The starting design is a nanobody set against a STAS domain-containing protein from Brachyspira. Every structure and binding outcome here comes from a model, not a measurement.

Target: MIDCSFEINYLIKEDSVMVLYLKKNICLESLPKIKDIMFEYLSKGINNIILNLSECSFIERDIWNYFIDFKKELNNDCYGDIVLSNMNGIVQMDYDLMELSNSIESFESLNDALYNFGIFNHTKSA

Starting nanobody: QVQLQESGGGLVQPGGSLRLSCAASGDFSGIHVKGWYRQAPGHQRELVAVKISVGMTYYTESVKGRFTISRDNARKMVYLQMNSLKPEDTAVYYCNAVRFPSRGSSDGNEPYWGQGTQVTVSS

Modelled complex:
Amino acid sequence: MIDCSFEINYLIKEDSVMVLYLKKNICLESLPKIKDIMFEYLSKGINNIILNLSECSFIERDIWNYFIDFKKELNNDCYGDIVLSNMNGIVQMDYDLMELSNSIESFESLNDALYNFGIFNHTKSA
Amino acid sequence: QVQLQESGGGLVQPGGSLRLSCAASGDFSGIHVKGWYRQAPGHQRELVAVKISVGMTYYTESVKGRFTISRDNARKMVYLQMNSLKPEDTAVYYCNAVRFPSRGSSDGNEPYWGQGTQVTVSS
Repeated sequence: MIDCSFEINYLIKEDSVMVLYLKKNICLESLPKIKDIMFEYLSKGINNIILNLSECSFIERDIWNYFIDFKKELNNDCYGDIVLSNMNGIVQMDYDLMELSNSIESFESLNDALYNFGIFNHTKSA
Repeated sequence: QVQLQESGGGLVQPGGSLRLSCAASGDFSGIHVKGWYRQAPGHQRELVAVKISVGMTYYTESVKGRFTISRDNARKMVYLQMNSLKPEDTAVYYCNAVRFPSRGSSDGNEPYWGQGTQVTVSS
């Protein structure tokens, strides 16, 4: 049995993208907090989500399925998307074995994922 | 421009029921996310329920099994059926809706809010 020890943090970029940090073991007990955050910010107009997995050790299969279903809702009705960044270890192995690249896109870094949503590194304001 | 107007609030005893209505007027193109928030005195406004068109529905944990969000597309209405009401449900309830502009638009996403309707649960 996986010990469900999780931590969820987030930040908002340019009032358009949420970076959701999934830390430690993400399991069914994590889902209520994840839902609270995603739906709150969707109702505030935030339709793009980066799941940052740099400190994530494990994601339960049902949680993967939930994110894939939510991504479909965002694509269909909200012109939004969910992508991943910074996978490592067992999470990368599960992603590959479950062939999740067919369902949810992954980026090596947070900056690459932000670029996917049109958020660029500006060295100066004009 | 979208305008939202809530109705159906009032005073009710614990265990009772109310049905809140949210009438929407104006241009509804691109509005696929609708919800209800509430704000109790001395507290921040909190999310109660959200519905994405015909897809997912969300409820905050404290209202699951007691509240139901629904819609009537023909009448441009959103409802919140509130059953088994408790004193802690006392709050001003706000309808909200979000427009997501089509791809390629320079417009930002647009949340809209109603004026609120008071719900009071006390004996």

Residues are numbered sequentially along each chain, not by an antibody scheme. The binder's CDR2 lies across two helical stretches of the target, one carrying Phe39 and Leu42, the other Glu73 and Asp77. Framework residues and CDR1 add contacts, while CDR3 reaches the target's loop residues Gly45, Asn47 and Tyr79. Each variant makes swaps in the binder and is compared with the baseline, the best design so far.

Following I52P and N109G, predicted affinity falls steeply. Ile52 in CDR2 rests on target Phe39, Leu42 and Asp77, and Asn109 in CDR3 hydrogen-bonds to the Gly45 backbone and Asn47. The variant has no reliable pose. Proline constrains the backbone and glycine has no side chain to bond with, so either could be responsible.

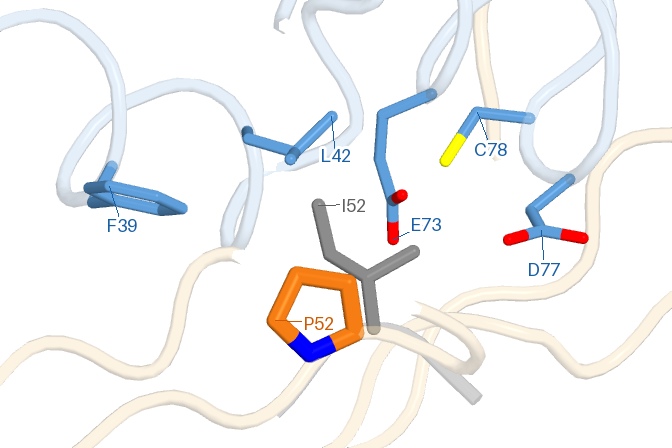
I52P near target Phe39, Leu42 and Asp77, with the old side chain gray, the new one orange and target residues blue. Only one of the repeated predictions is pictured each time, with dashes for its possible hydrogen bonds; the text counts only contacts that most of the models share.

G55K with N96S is expected to make little difference to binding, and the baseline stays. Gly55 only grazes target Glu73, and lysine finds no lasting partner. In CDR3, serine loses Asn96's hydrogen bond to the target's Ser43 backbone. A new bond from binder Ser53 to Glu73 may compensate.

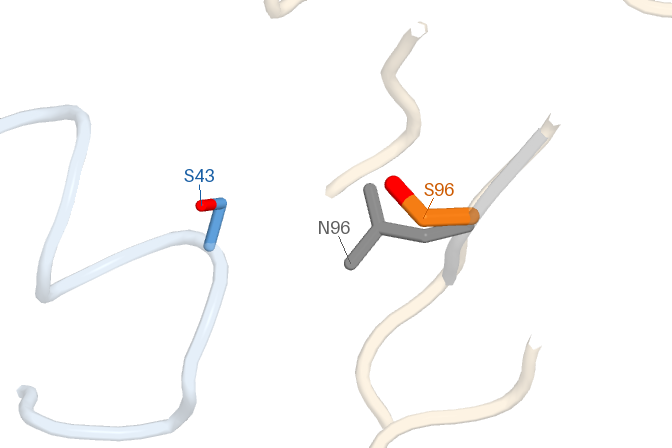
N96S beside target Ser43.

Summed up briefly, the prediction for Y58S is much worse. Tyr58 in CDR2 lies against target Lys35, Asp36 and Phe39 and hydrogen-bonds to Asp36. With serine, the model settles on no convincing pose, perhaps because so short a side chain cannot span this patch.

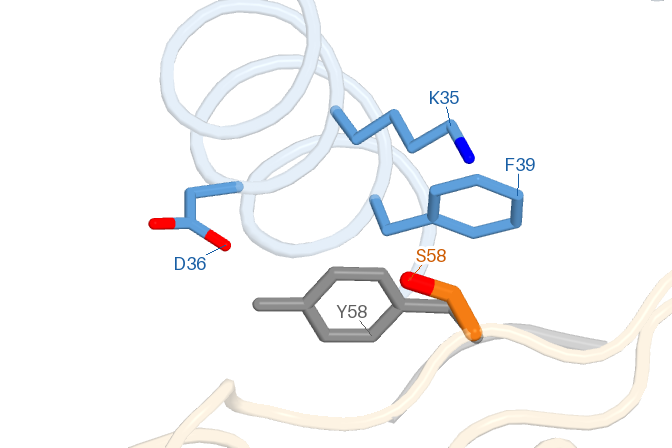
Y58S, laid onto the earlier design's pose, near target Lys35, Asp36 and Phe39.

For F100H with S102D, both in CDR3, the computed call is weakened binding. Phe100 nestles among target Leu42, Gly45, Asn47 and Cys78, whereas the more polar histidine touches Tyr79 instead. Asp102 gives up serine's faint contact with Tyr79. The pose shifts, and binder His32 and Val33 lose their contacts, suggesting that this part of CDR3 helps position the nanobody.

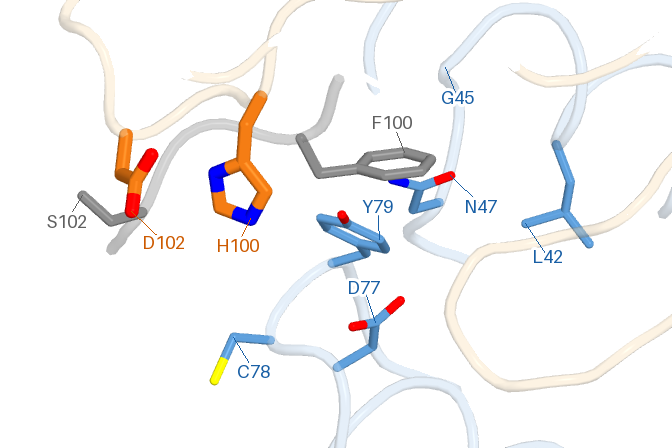
F100H and S102D near target Leu42, Gly45, Asn47, Cys78 and Tyr79.

Were the binder to take on V54G, the expected result would be improved binding. Val54 in CDR2 has no steady partner, but glycine's backbone hydrogen-bonds to target Asp77. Glycine's flexibility may let the loop present its backbone to the acid. Although binder Met56 loses touch with Tyr66, this variant becomes the baseline.

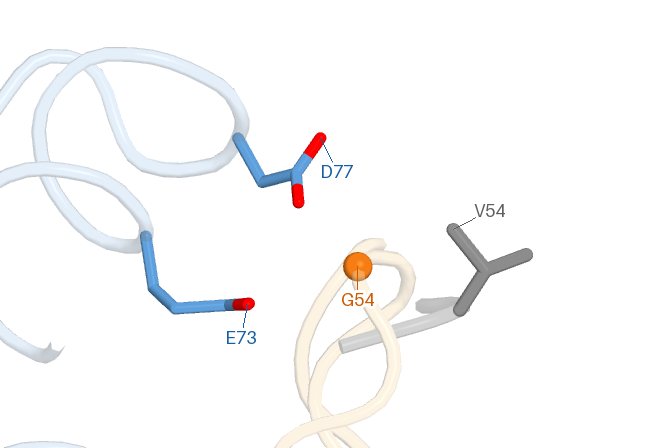
V54G beside target Glu73 and Asp77.

Versus the new baseline, the H32W and F100W variant is predicted to be a far weaker binder. In CDR1, Trp32 keeps histidine's contact with target Asp77, adds a bond to its backbone and reaches Cys78. Trp100, however, no longer touches Leu42. Two bulky rings so close together may crowd the site despite the added bond.

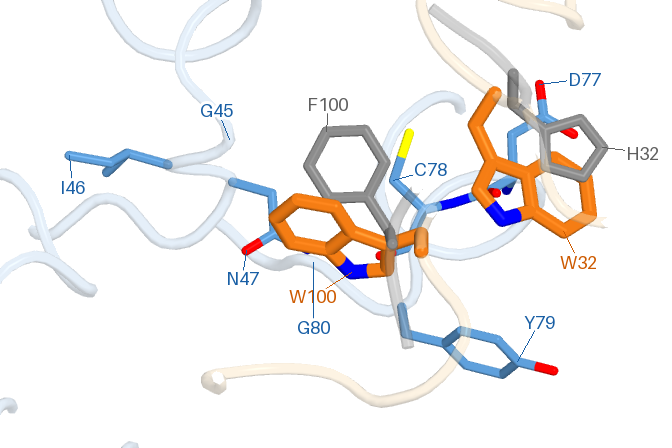
H32W and F100W near target Gly45, Asn47, Asp77 and Cys78.

With G55K and F100W, modelled affinity drops sharply. Lys55 now leans on target Glu73, and Trp100 keeps all of phenylalanine's partners while bonding to the Gly45 backbone. Elsewhere, binder Val33, Leu47 and Met56 lose target Leu42, Glu40 and Asp69, respectively. The larger ring may unsettle its surroundings, though its effect cannot be separated from the lysine's.

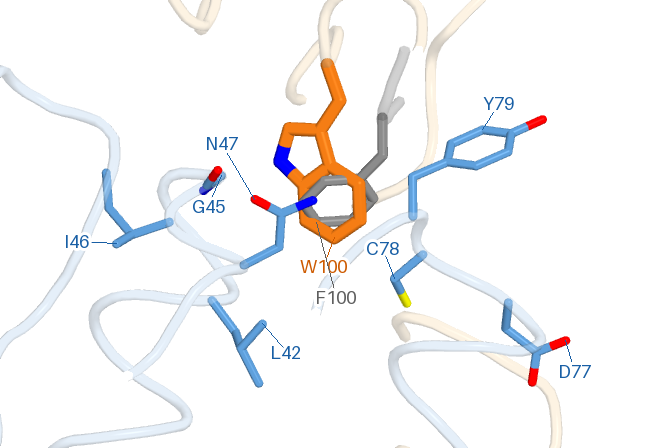
F100W among target Leu42, Gly45, Asn47 and Cys78.

Y58N on its own is predicted to impair binding severely. Asparagine retains tyrosine's hydrogen bond to target Asp36 and still touches Lys35 and Phe39, but it covers Asp36 less, and binder Met56 slips off Phe39. These modest changes do not explain so large a drop.

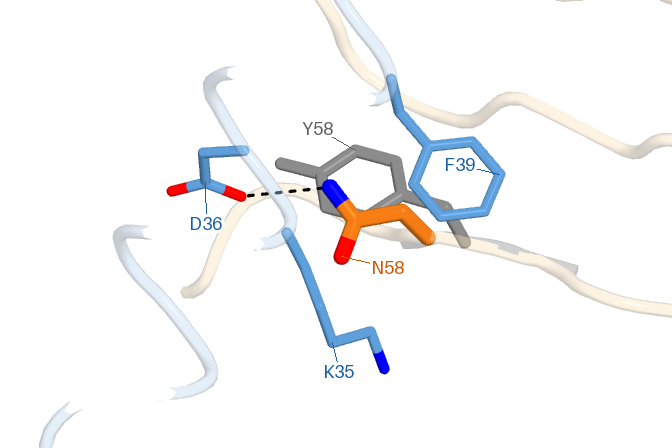
Y58N beside target Lys35, Asp36 and Phe39.

In a word, the forecast for F100L with N109R is worse. Leucine misses target Leu42, which the phenylalanine ring reaches. Arg109 preserves asparagine's bonds to Gly45 and Asn47 and extends to Ser16. Meanwhile binder Asn96 loses its bond to Ser43 and Arg103 leaves Tyr79, so CDR3 seems less well seated.

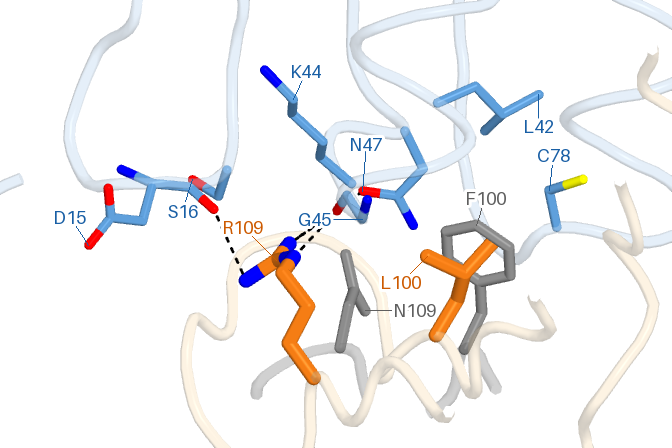
F100L and N109R near target Ser16, Leu42, Gly45 and Asn47.

The swap V33Y draws a prediction of greatly weakened binding. Val33 in CDR1 touches only target Leu42, while tyrosine also reaches Ser43 and bonds to the Phe39 backbone. But binder Ile52 loses both Phe39 and Leu42. The big ring appears to win its contacts by displacing a neighbor from that hydrophobic patch.

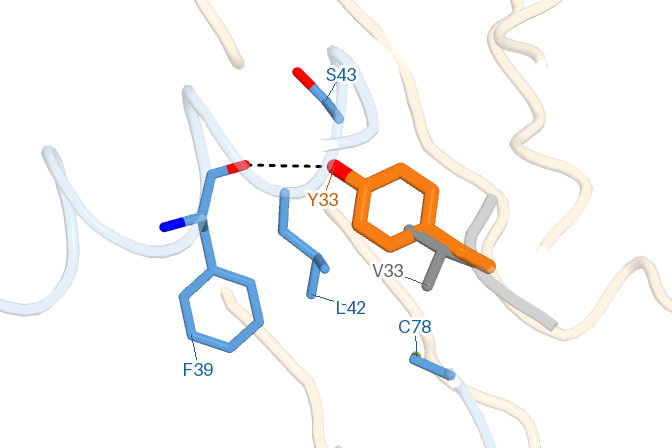
V33Y near target Phe39, Leu42 and Ser43.

Adopting F100L and E110Y would bring a large loss of computed binding. Leu100 again misses target Leu42, and position 110 in CDR3 has no steady partner as either glutamate or tyrosine. Binder Asn96 and Arg103 let go as before, and Asn109 loses its bond to Asn47. The repeated pattern casts suspicion on the leucine without isolating it.

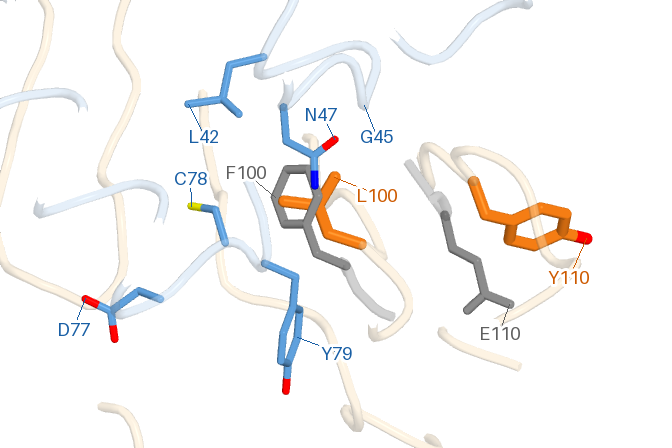
F100L and E110Y, with target Leu42, Gly45, Asn47 and Cys78.

Against the baseline, the H32N and E110V variant is modelled as the stronger binder. Asn32 stays against target Asp77, as histidine does, and adds a hydrogen bond to its backbone, with far less bulk than tryptophan. Val110 makes no steady contact, though shedding a negative charge could help indirectly. Neither swap can claim sole credit, and both join V54G in the baseline.

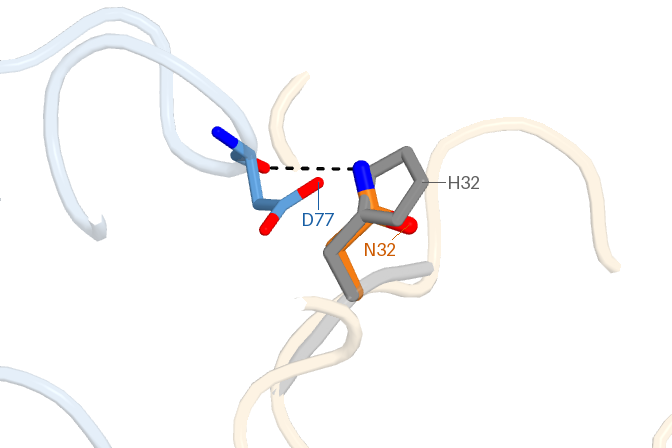
H32N beside target Asp77.

After F100I, expected affinity decreases greatly. Isoleucine keeps target Asn47 and Cys78 but loses Leu42 and Gly45, and binder Asn32, Ile52 and Ser53 all stop resting on Asp77. This lone swap is the clearest sign that hydrophobicity is not enough here: a flat ring seems to fit where a branched chain does not.

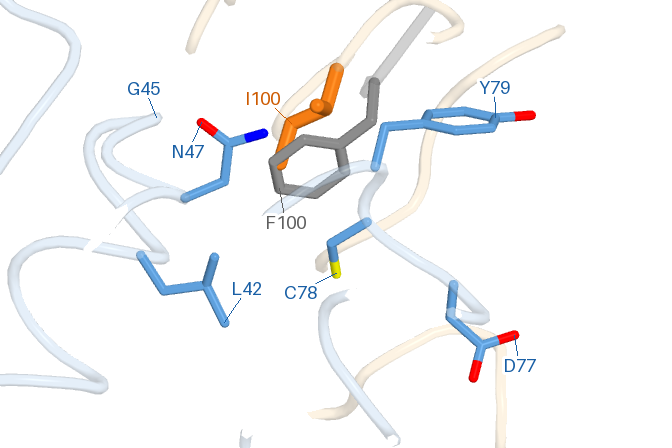
F100I among target Leu42, Gly45, Asn47, Asp77 and Cys78.

K34V together with Y58N is predicted to improve binding. Neither lysine nor valine at CDR1 position 34 steadily touches the target. Asn58 replaces tyrosine with the same contacts as in its earlier appearance, while binder Val50 gains target Ser43 and Ile52 gains Phe70. Since Y58N alone fared so poorly, its effect evidently depends on context. Val34 may help CDR2 settle, but the baseline has also changed since then, so the cause is uncertain. Both swaps are carried forward.

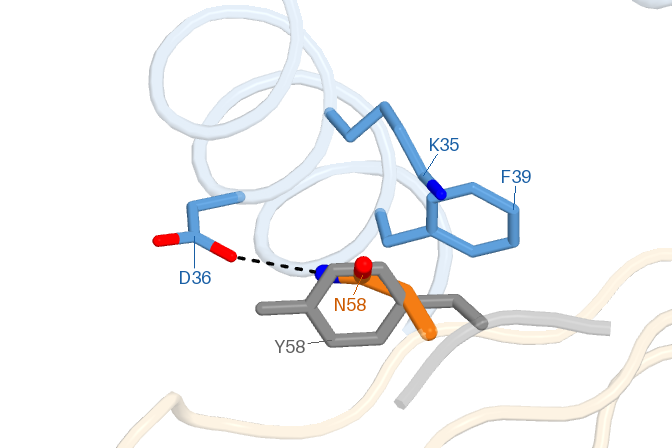
Y58N with target Lys35, Asp36 and Phe39.

For M56K with T57W, the one-word prediction is worse. Lys56 keeps methionine's contacts with target Tyr66, Asp69, Phe70 and Glu73 and adds Phe39. Trp57 bonds to target Lys35 through its backbone, where threonine only brushes the surface. Binder Ile52 loses Glu73, but the contacts offer little explanation. Placing a charge among aromatic rings may carry a cost.

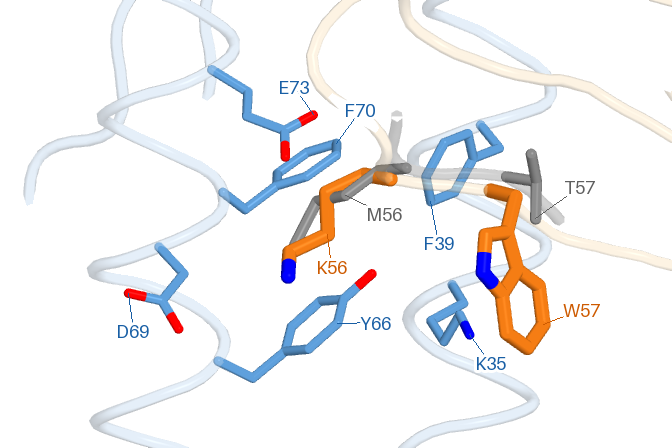
M56K and T57W near target Lys35, Phe39, Tyr66, Phe70 and Glu73.

Given I52L and Y59F, the computed call is weakened binding. Ile52 by now touches target Phe39, Leu42, Phe70, Glu73 and Asp77, and leucine keeps only the first two. Position 59 merely skims Asp36 with either ring. The likelier cause is thus at 52, where moving a branch may spoil the fit between the helices.

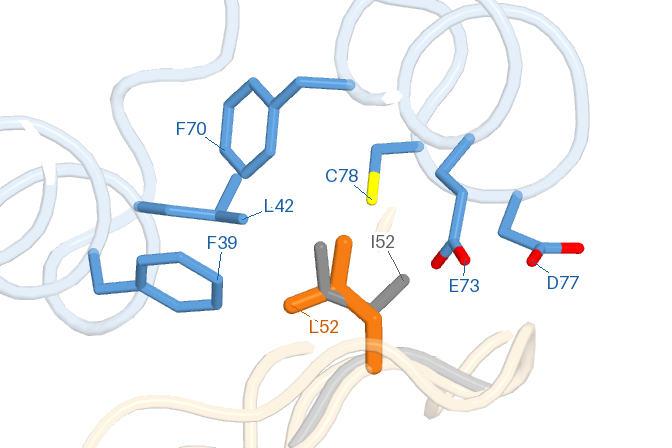
I52L among target Phe39, Leu42, Phe70, Glu73 and Asp77.

Were the binder to acquire G54Y and M56N, predicted binding would suffer heavily. Tyr54 forfeits glycine's backbone bond to target Asp77. Asn56 adds a bond to Glu73 and touches Phe39, but abandons Tyr66, Asp69 and Phe70. Both changes plausibly hurt, one by restricting the loop and the other by uncovering aromatic surface.

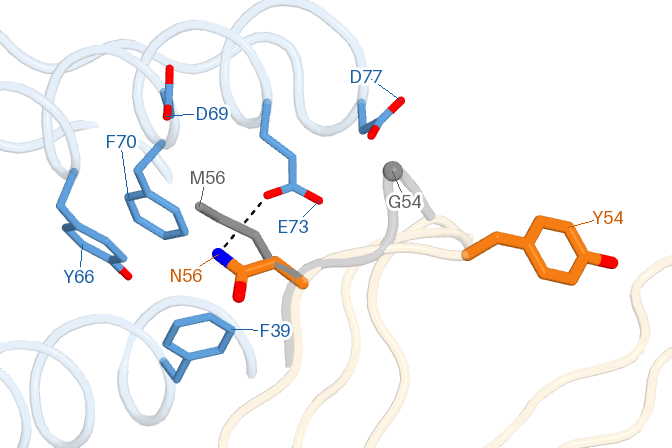
G54Y and M56N near target Tyr66, Phe70, Glu73 and Asp77.

The best design overall carries H32N, K34V, V54G, Y58N and E110V. It is predicted to bind far better than the start, and its interface is modelled with confidence.

Final nanobody: QVQLQESGGGLVQPGGSLRLSCAASGDFSGINVVGWYRQAPGHQRELVAVKISGGMTNYTESVKGRFTISRDNARKMVYLQMNSLKPEDTAVYYCNAVRFPSRGSSDGNVPYWGQGTQVTVSS

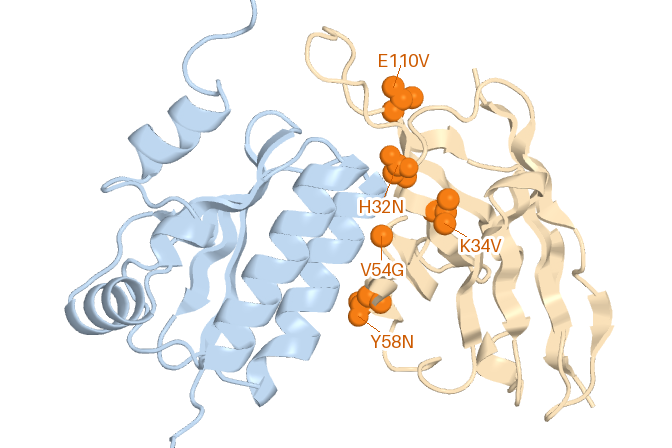
The final complex, with the target pale blue, the binder pale orange and side chains that differ from the start as orange spheres.

For this target, the predictions favor well-fitted hydrophobic side chains at the center of the interface. Binder Ile52 bridges target Phe39, Leu42 and Phe70, Met56 lies along Tyr66 and Phe70, and a compact Val33 touches Leu42. Phe100 fills the site between target Leu42, Gly45, Asn47 and Cys78, and every variant replacing it fares worse.

Around that center, they favor small hydrogen-bonding partners: binder Gly54 and Asn32 at target Asp77, and Asn109 at Gly45 and Asn47. Position 58 bonds to target Asp36, as tyrosine or, in the final context, asparagine. Valines at 34 and 110 accompany predicted gains without steady contact of their own.

The predictions argue against large rings at binder positions 32, 33 and 54, against serine at 58, and, less firmly, against polar replacements for Met56. An extra hydrogen bond is a poor bargain when it costs the packing around target Phe39, Leu42 and Phe70.